# Fitting a minibinder to an ArsR family transcriptional regulator

The target, an ArsR family regulator from Methylobacteriaceae: MRLTLDQFGDWIVDPIEIAIRLNMTELHLRFLMKLGLVTSRIEAGSGDDEGRSRVTIRTHQIAWQGVFDEAGDLLSERQL

The starting minibinder, 83 residues long: NKNMAKLAYRAFMNLKRRLDVIVSDPSLSRKEKEKLGEEEVKRFYEEIKEVLKEKGRPKAKVRIELTIYDDDTLDLSLDVRWQ

In silico complex, binder last:
Amino acid sequence: MRLTLDQFGDWIVDPIEIAIRLNMTELHLRFLMKLGLVTSRIEAGSGDDEGRSRVTIRTHQIAWQGVFDEAGDLLSERQL
Amino acid sequence: NKNMAKLAYRAFMNLKRRLDVIVSDPSLSRKEKEKLGEEEVKRFYEEIKEVLKEKGRPKAKVRIELTIYDDDTLDLSLDVRWQ
Repeated sequence: MRLTLDQFGDWIVDPIEIAIRLNMTELHLRFLMKLGLVTSRIEAGSGDDEGRSRVTIRTHQIAWQGVFDEAGDLLSERQL
Repeated sequence: NKNMAKLAYRAFMNLKRRLDVIVSDPSLSRKEKEKLGEEEVKRFYEEIKEVLKEKGRPKAKVRIELTIYDDDTLDLSLDVRWQ
């Protein structure tokens, strides 16, 4: 998975791929987004993690977290 | 990936690089580091605003959280909430 905005500029990550990881449809995810029930956080890495970032996408039920390199390519991921 | 979707990410990573230079400068006081850091965050907001405007919309609230520690390190994060 790669950090990208969709064609409407809403996402750092592909909504289809995120919806799968959150166990929901893309339509359901977009509905939650419209209600303000989805948050995203990007944390810049330092020291040994320099040039990397950690993205956390959270709903009320589950969250997903991915670590990306400087080019925006996914290095690792986990469900919280 | 070279598409517009990576511009916001690149701006955030560039902001981190610039803040590292400021925070690690031993000639700057704590207050000077905070002032320069705030100015860099304001520049980032203007850059992000242009990227979002180019996409023809969107209604996202973006918040930068910058923490500068006494040991000349920092934490930088970006929160996004869509409307």

The site centres on an exposed target strand. Binder residues L76, L78 and V80 pair backbone to backbone with target A44, I42 and S40, while the binder's first helix lies alongside and reaches the target loop around E50. At the other end of the pairing, binder W82 rests against M33 in a target helix.

Every structure and effect on binding here is computed, not measured. Each round makes its replacements in the baseline, the best design so far.

## The paired strand and its periphery

What happens with W82→F is that predicted binding goes down. The smaller ring still meets target M33 and adds V38, but the binder shifts in the site. Phenylalanine probably fills this space less well than the broad indole.

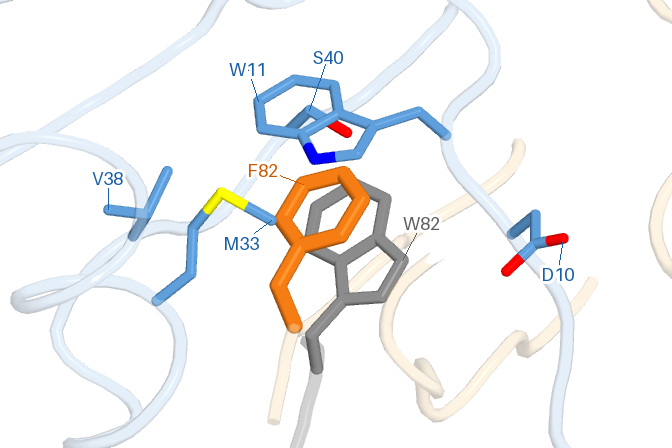
W82→F near target M33, V38 and S40, with the old side chain gray, the new one orange and target residues blue. These views use one predicted model apiece and draw its polar contacts as dashes; only those that persist from model to model count as bonds in the text.

With V80→I applied, modelled binding is maintained. The hydrogen bonding to target S40 survives, as one might expect of a backbone interaction. The pose adjusts and brings other binder residues against target R2, L3 and L5, with no net benefit, so valine stays.

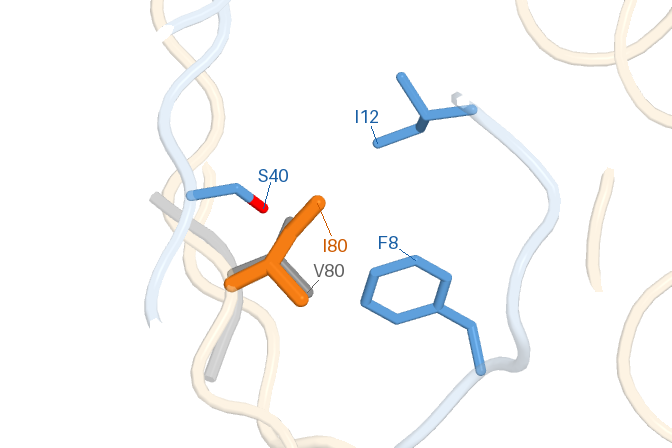
V80→I near target F8, I12 and S40.

With K55→R in place, the binder is predicted to underperform the baseline. This second-helix lysine has no stable partner, whereas arginine hydrogen-bonds to the backbone of target D6, and binder L52 meets target G9. The accompanying change of pose may cost more than these contacts return.

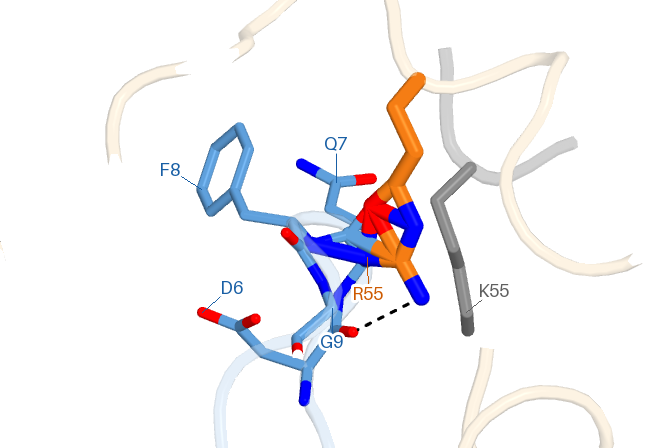
K55→R near target D6 to G9, with the old binder laid onto the new pose.

The M4→L/Q83→E pair seems to hurt predicted binding. Binder position 4 only grazes target L5 with either side chain, and the terminal residue goes from brushing target M33 and K34 to brushing K34 alone. Such faint contacts neither explain the loss nor assign it to one replacement.

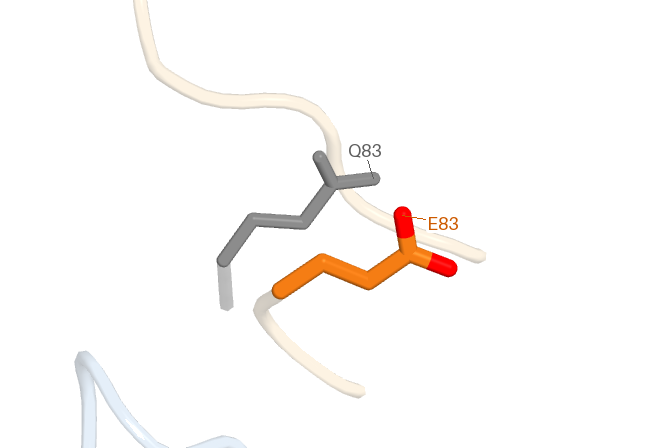
Q83→E, with no target residue close enough to draw.

Next comes N1→S, and the model puts it below the baseline. Neither asparagine nor serine holds on to the target from this chain end. The pose moves, but local contacts offer no explanation.

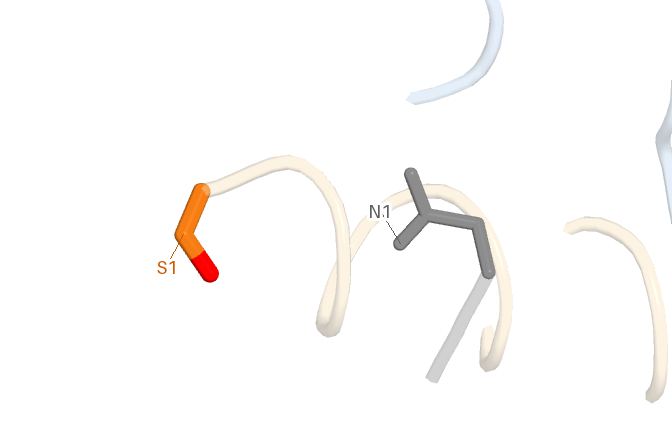
N1→S, with the old binder laid onto the new pose and no target residue close enough to draw.

## The first helix and the strand beside it

With K16→S/L76→S, predicted binding falls sharply. In the baseline, binder K16 lies along target A44, hydrogen-bonds to S46 and the G45 backbone, and forms a salt bridge with E50. Binder L76 also covers target A44. Serine has neither the reach nor the nonpolar surface for this, which may be why no reliable complex emerges, though the two replacements cannot be separated.

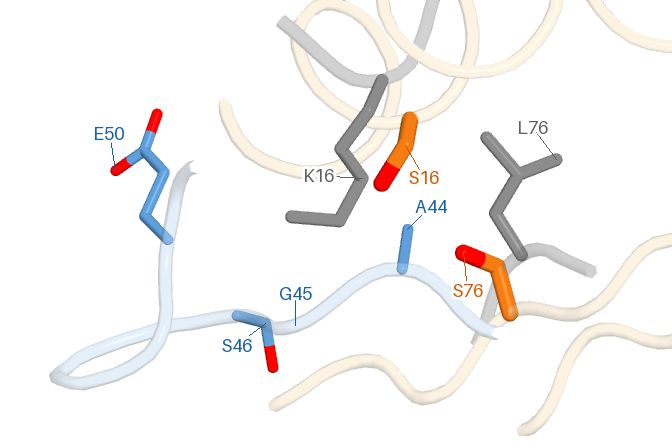
K16→S/L76→S near target A44, G45, S46 and E50.

With W82→K applied, binding is expected to be greatly reduced. The ring that rests on target M33 is gone, and the binder can no longer be placed with confidence. A flexible, charged side chain is presumably a poor cover for methionine, especially with target K34 nearby.

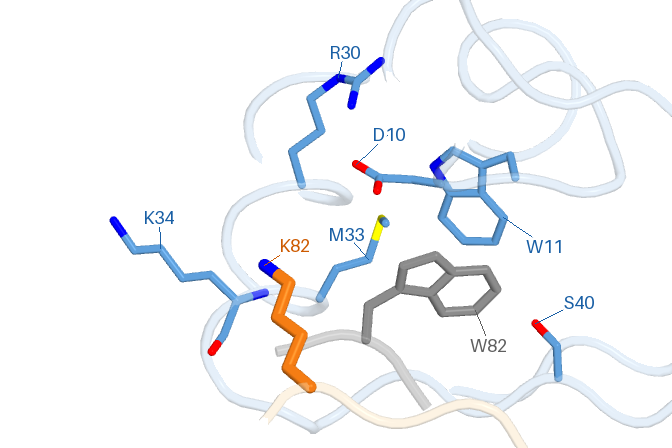
W82→K laid onto the earlier pose, near target R30, M33 and K34.

With F12→L/E65→Q in place, the binder falls far short of the baseline in the model. Binder F12 had lain over target I42 and A44, and E65, in the binder's first strand, had paired with target R41. The docking becomes uncertain, which could reflect the lost ring, the lost charge or both.

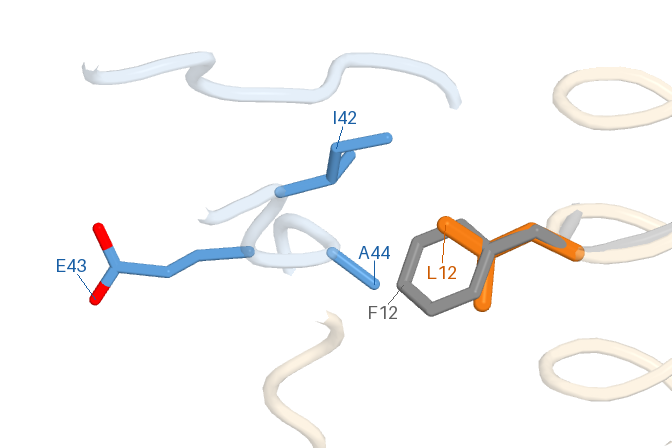
F12→L laid onto the earlier pose, near target I42, E43 and A44.

The N1→W/W82→E pair seems to hurt predicted binding badly. Position 1 still finds no partner. Glutamate at 82 does reach target M33, but binder L76 loses its packing against target A44. Given the lysine result, I suspect the exchange of a ring for a charge at 82, although position 1 has also proved sensitive.

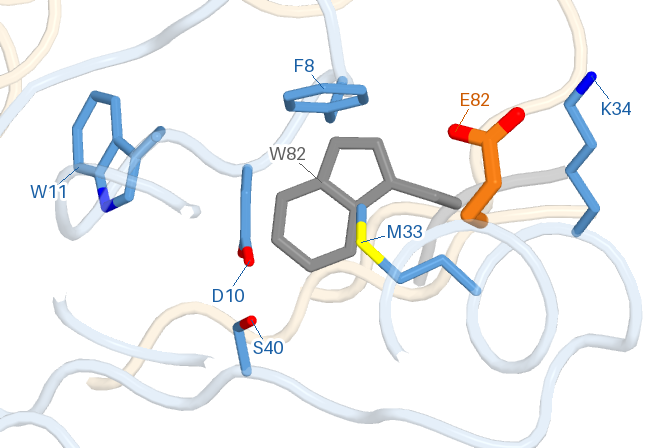
W82→E near target M33, K34 and S40.

Assessed alone, Y9→E gives a binder computed to be far weaker than the baseline. The first-helix tyrosine hydrogen-bonds to target S53 and the D69 backbone and leans on G72. With glutamate there is no dependable placement, perhaps because its charge is repelled by target D69 and E70.

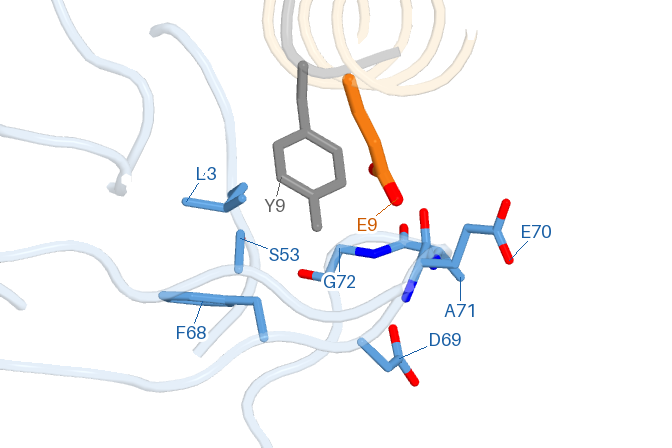
Y9→E laid onto the earlier pose, near target S53, D69, E70 and G72.

What D79→K does to predicted binding is send it steeply down. This strand aspartate forms a salt bridge with target R41. Reversing the charge probably turns attraction into repulsion in the middle of the pairing, and the model settles on no convincing complex.

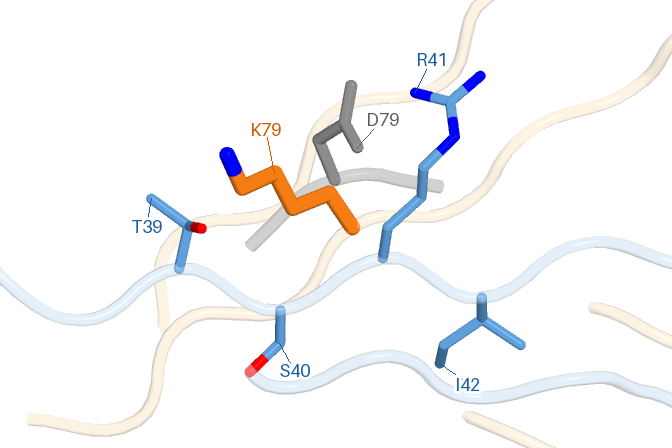
D79→K laid onto the earlier pose, near target T39 to I42.

## The helices and the N-terminal loop

With A11→S/E47→Y applied, modelled binding is enhanced, and the pair enters the baseline. Neither helical position has a steady target contact before or after. Instead the binder resettles: W82 gains backbone pairing with target V38, R81 meets target G36, Y9 trades target G72 for I42, and L76 stops packing against target A44. The benefit looks indirect, and neither replacement can claim it alone.

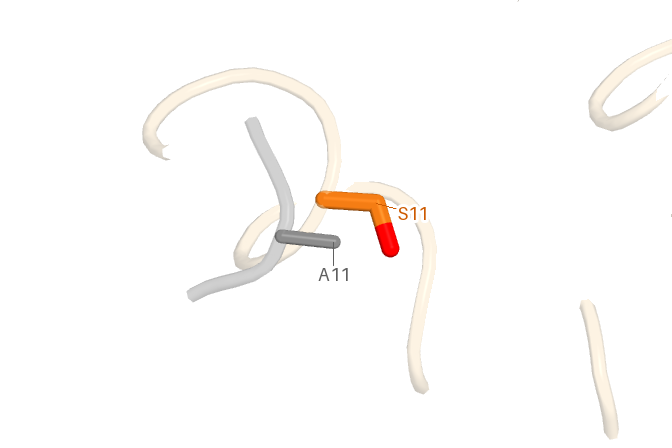
A11→S, with no target residue close enough to draw.

With A5→I in place, the binder is predicted to outperform that new baseline, and isoleucine is kept. In the resettled pose, the loop alanine has no lasting contact, whereas isoleucine reaches target M33. The added hydrophobic packing apparently outweighs the loss of the salt bridge between binder E65 and target R41.

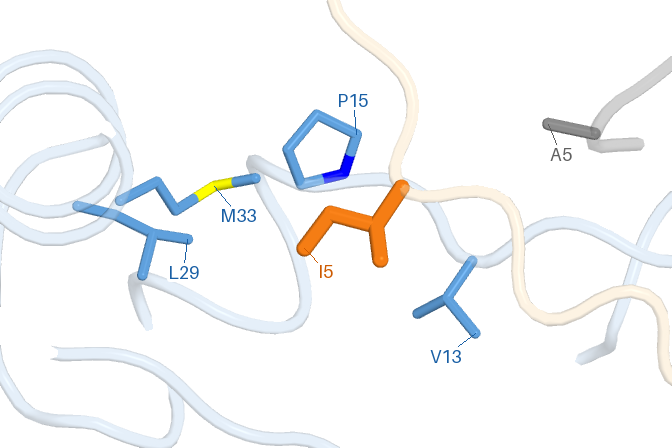
A5→I near target V13, P15 and M33, with the old binder laid onto the new pose.

## Around target A44 and W11

The L76→E replacement seems to do severe harm to predicted binding. Leucine's remaining contact is backbone pairing with target A44, which glutamate could in principle supply, yet the binder loses any trustworthy placement. Leucine may help hold the binder's own strand in position, which would also fit the earlier result involving serine here.

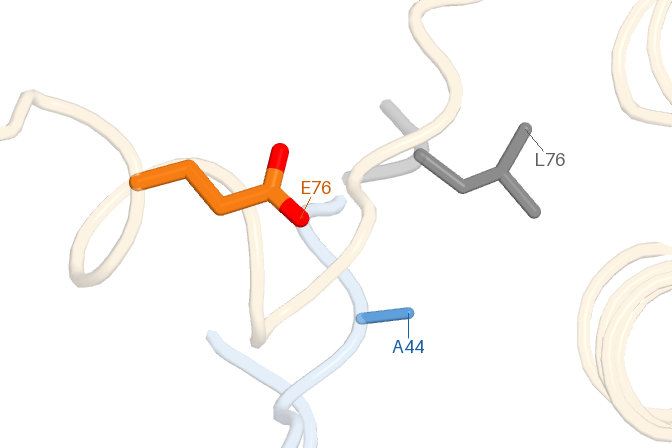
L76→E laid onto the earlier pose, beside target A44.

Turning to R10→W, the binder performs like the baseline in the model. The first-helix arginine lies against target W11, while tryptophan only skims G9 and W11. The larger ring seems to find no pocket, and it is not carried forward.

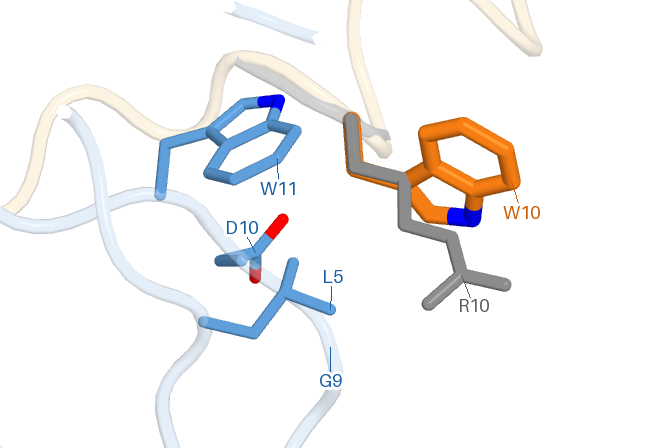
R10→W near target G9, D10 and W11.

With Y9→T, predicted binding stays put. Tyrosine by now contacts target L3, W11, I42 and S53. Threonine sits against target W11 and F68 and hydrogen-bonds through its backbone to D10. Neighbouring binder residues gain contacts with target D10, W11 and V13, while binder K16 loses its bond to target G45. Tyrosine is retained, but its ring appears dispensable in this pose.

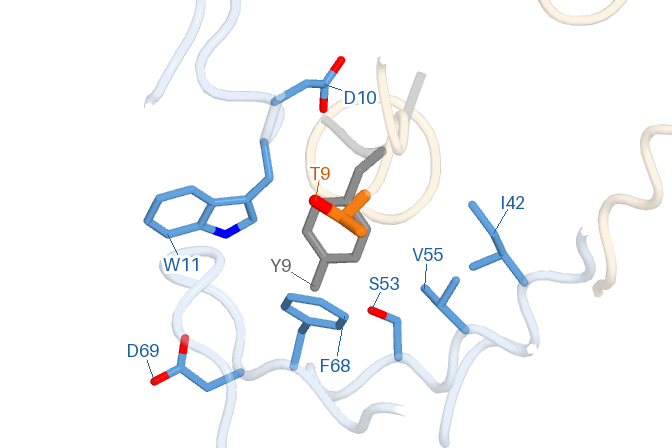
Y9→T near target D10, W11, I42, S53 and F68.

## The loops facing target V13 and M33

With M4→K applied, binding is expected to hold level. Methionine hardly reaches target P15, whereas lysine lies on target I12 and forms a salt bridge with D14. An exposed ion pair often repays little more than the cost of shedding water, which may be the case here.

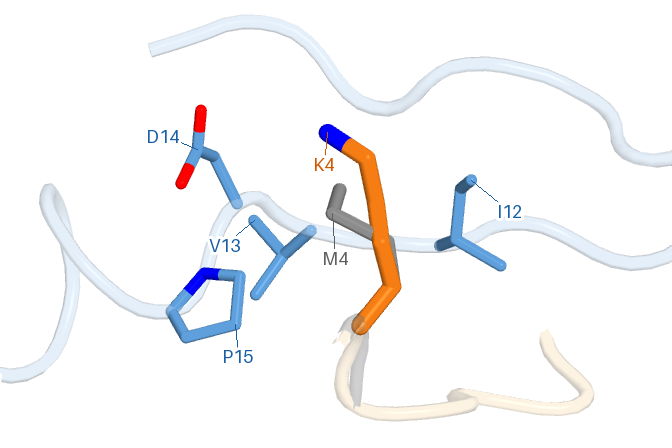
M4→K near target I12 to P15.

With M4→I in place instead, the binder matches the baseline in predicted binding. Isoleucine just brushes target V13 and P15, while binder K6 and S11 lose the contacts they have by now made with target I12 and D10. Position 4 seems tolerant, and methionine stays.

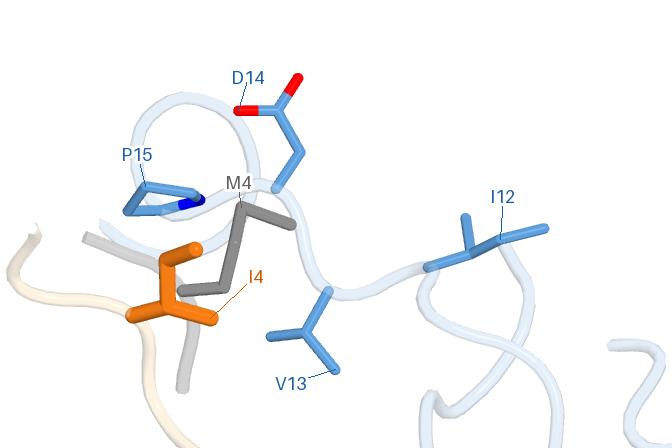
M4→I near target I12 to P15.

The R57→Y replacement seems to help predicted binding, and it is kept. The loop arginine makes only glancing contact with target M33 and K34, while tyrosine packs against both. The backbones of binder N3 and G56 gain hydrogen bonds to target R30 and K34, and binder M4 meets target V13, though Y9 leaves target L3. A neutral ring plausibly suits methionine and the aliphatic stem of lysine better than another positive charge does.

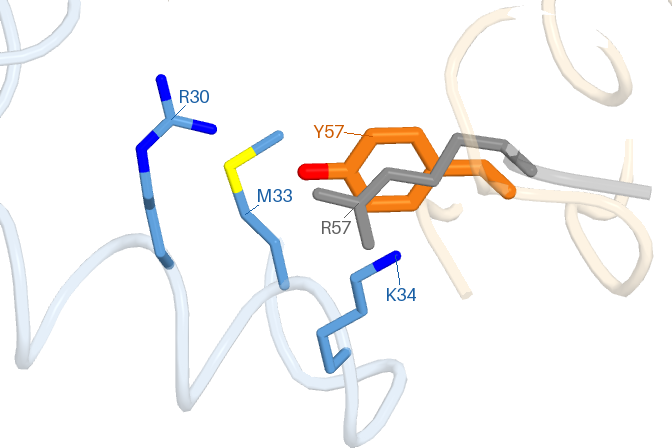
R57→Y near target R30, M33 and K34.

## The interface as a whole

The best design carries A5→I/A11→S/E47→Y/R57→Y: NKNMIKLAYRSFMNLKRRLDVIVSDPSLSRKEKEKLGEEEVKRFYEYIKEVLKEKGYPKAKVRIELTIYDDDTLDLSLDVRWQ

Its complex is confidently modelled, and its predicted binding is far better than at the start. Binder S11 and Y47, which arrived without steady partners, now both hydrogen-bond to target D10, and the backbone of binder I5 pairs with target V13.

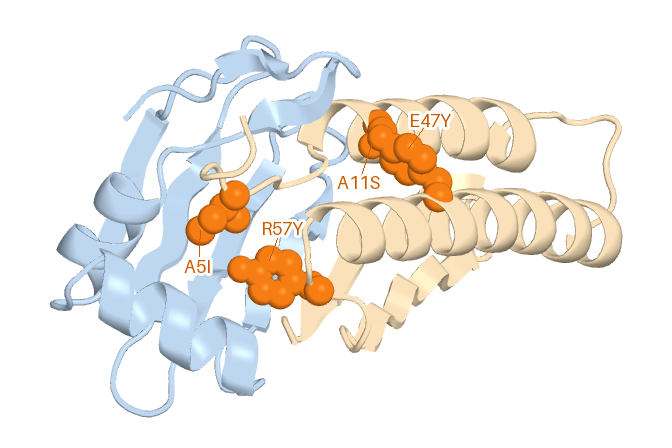
The final complex, with the target pale blue, the binder pale orange and side chains that differ from the start as orange spheres.

The predictions favor a binder strand paired along target V38 to A44, with an acid at 79 facing target R41 and leucine at 76. Beside it, they favor keeping the aromatic F12 over target I42 and A44 and the long, basic K16 reaching target E50, although both were only changed in pairs. Around target M33 they reward hydrophobic and aromatic cover, from tryptophan at 82, isoleucine at 5 and tyrosine at 57. Hydroxyl groups at 11 and 47 suit target D10, with the evidence applying to the two together.

Binder positions 4, 10 and 80 tolerate the single replacements tried, as position 9 does threonine, but extra contacts there bring no predicted gain. What the predictions argue against is a positive charge at 79, glutamate at 9 or 76, and a smaller or charged side chain at 82.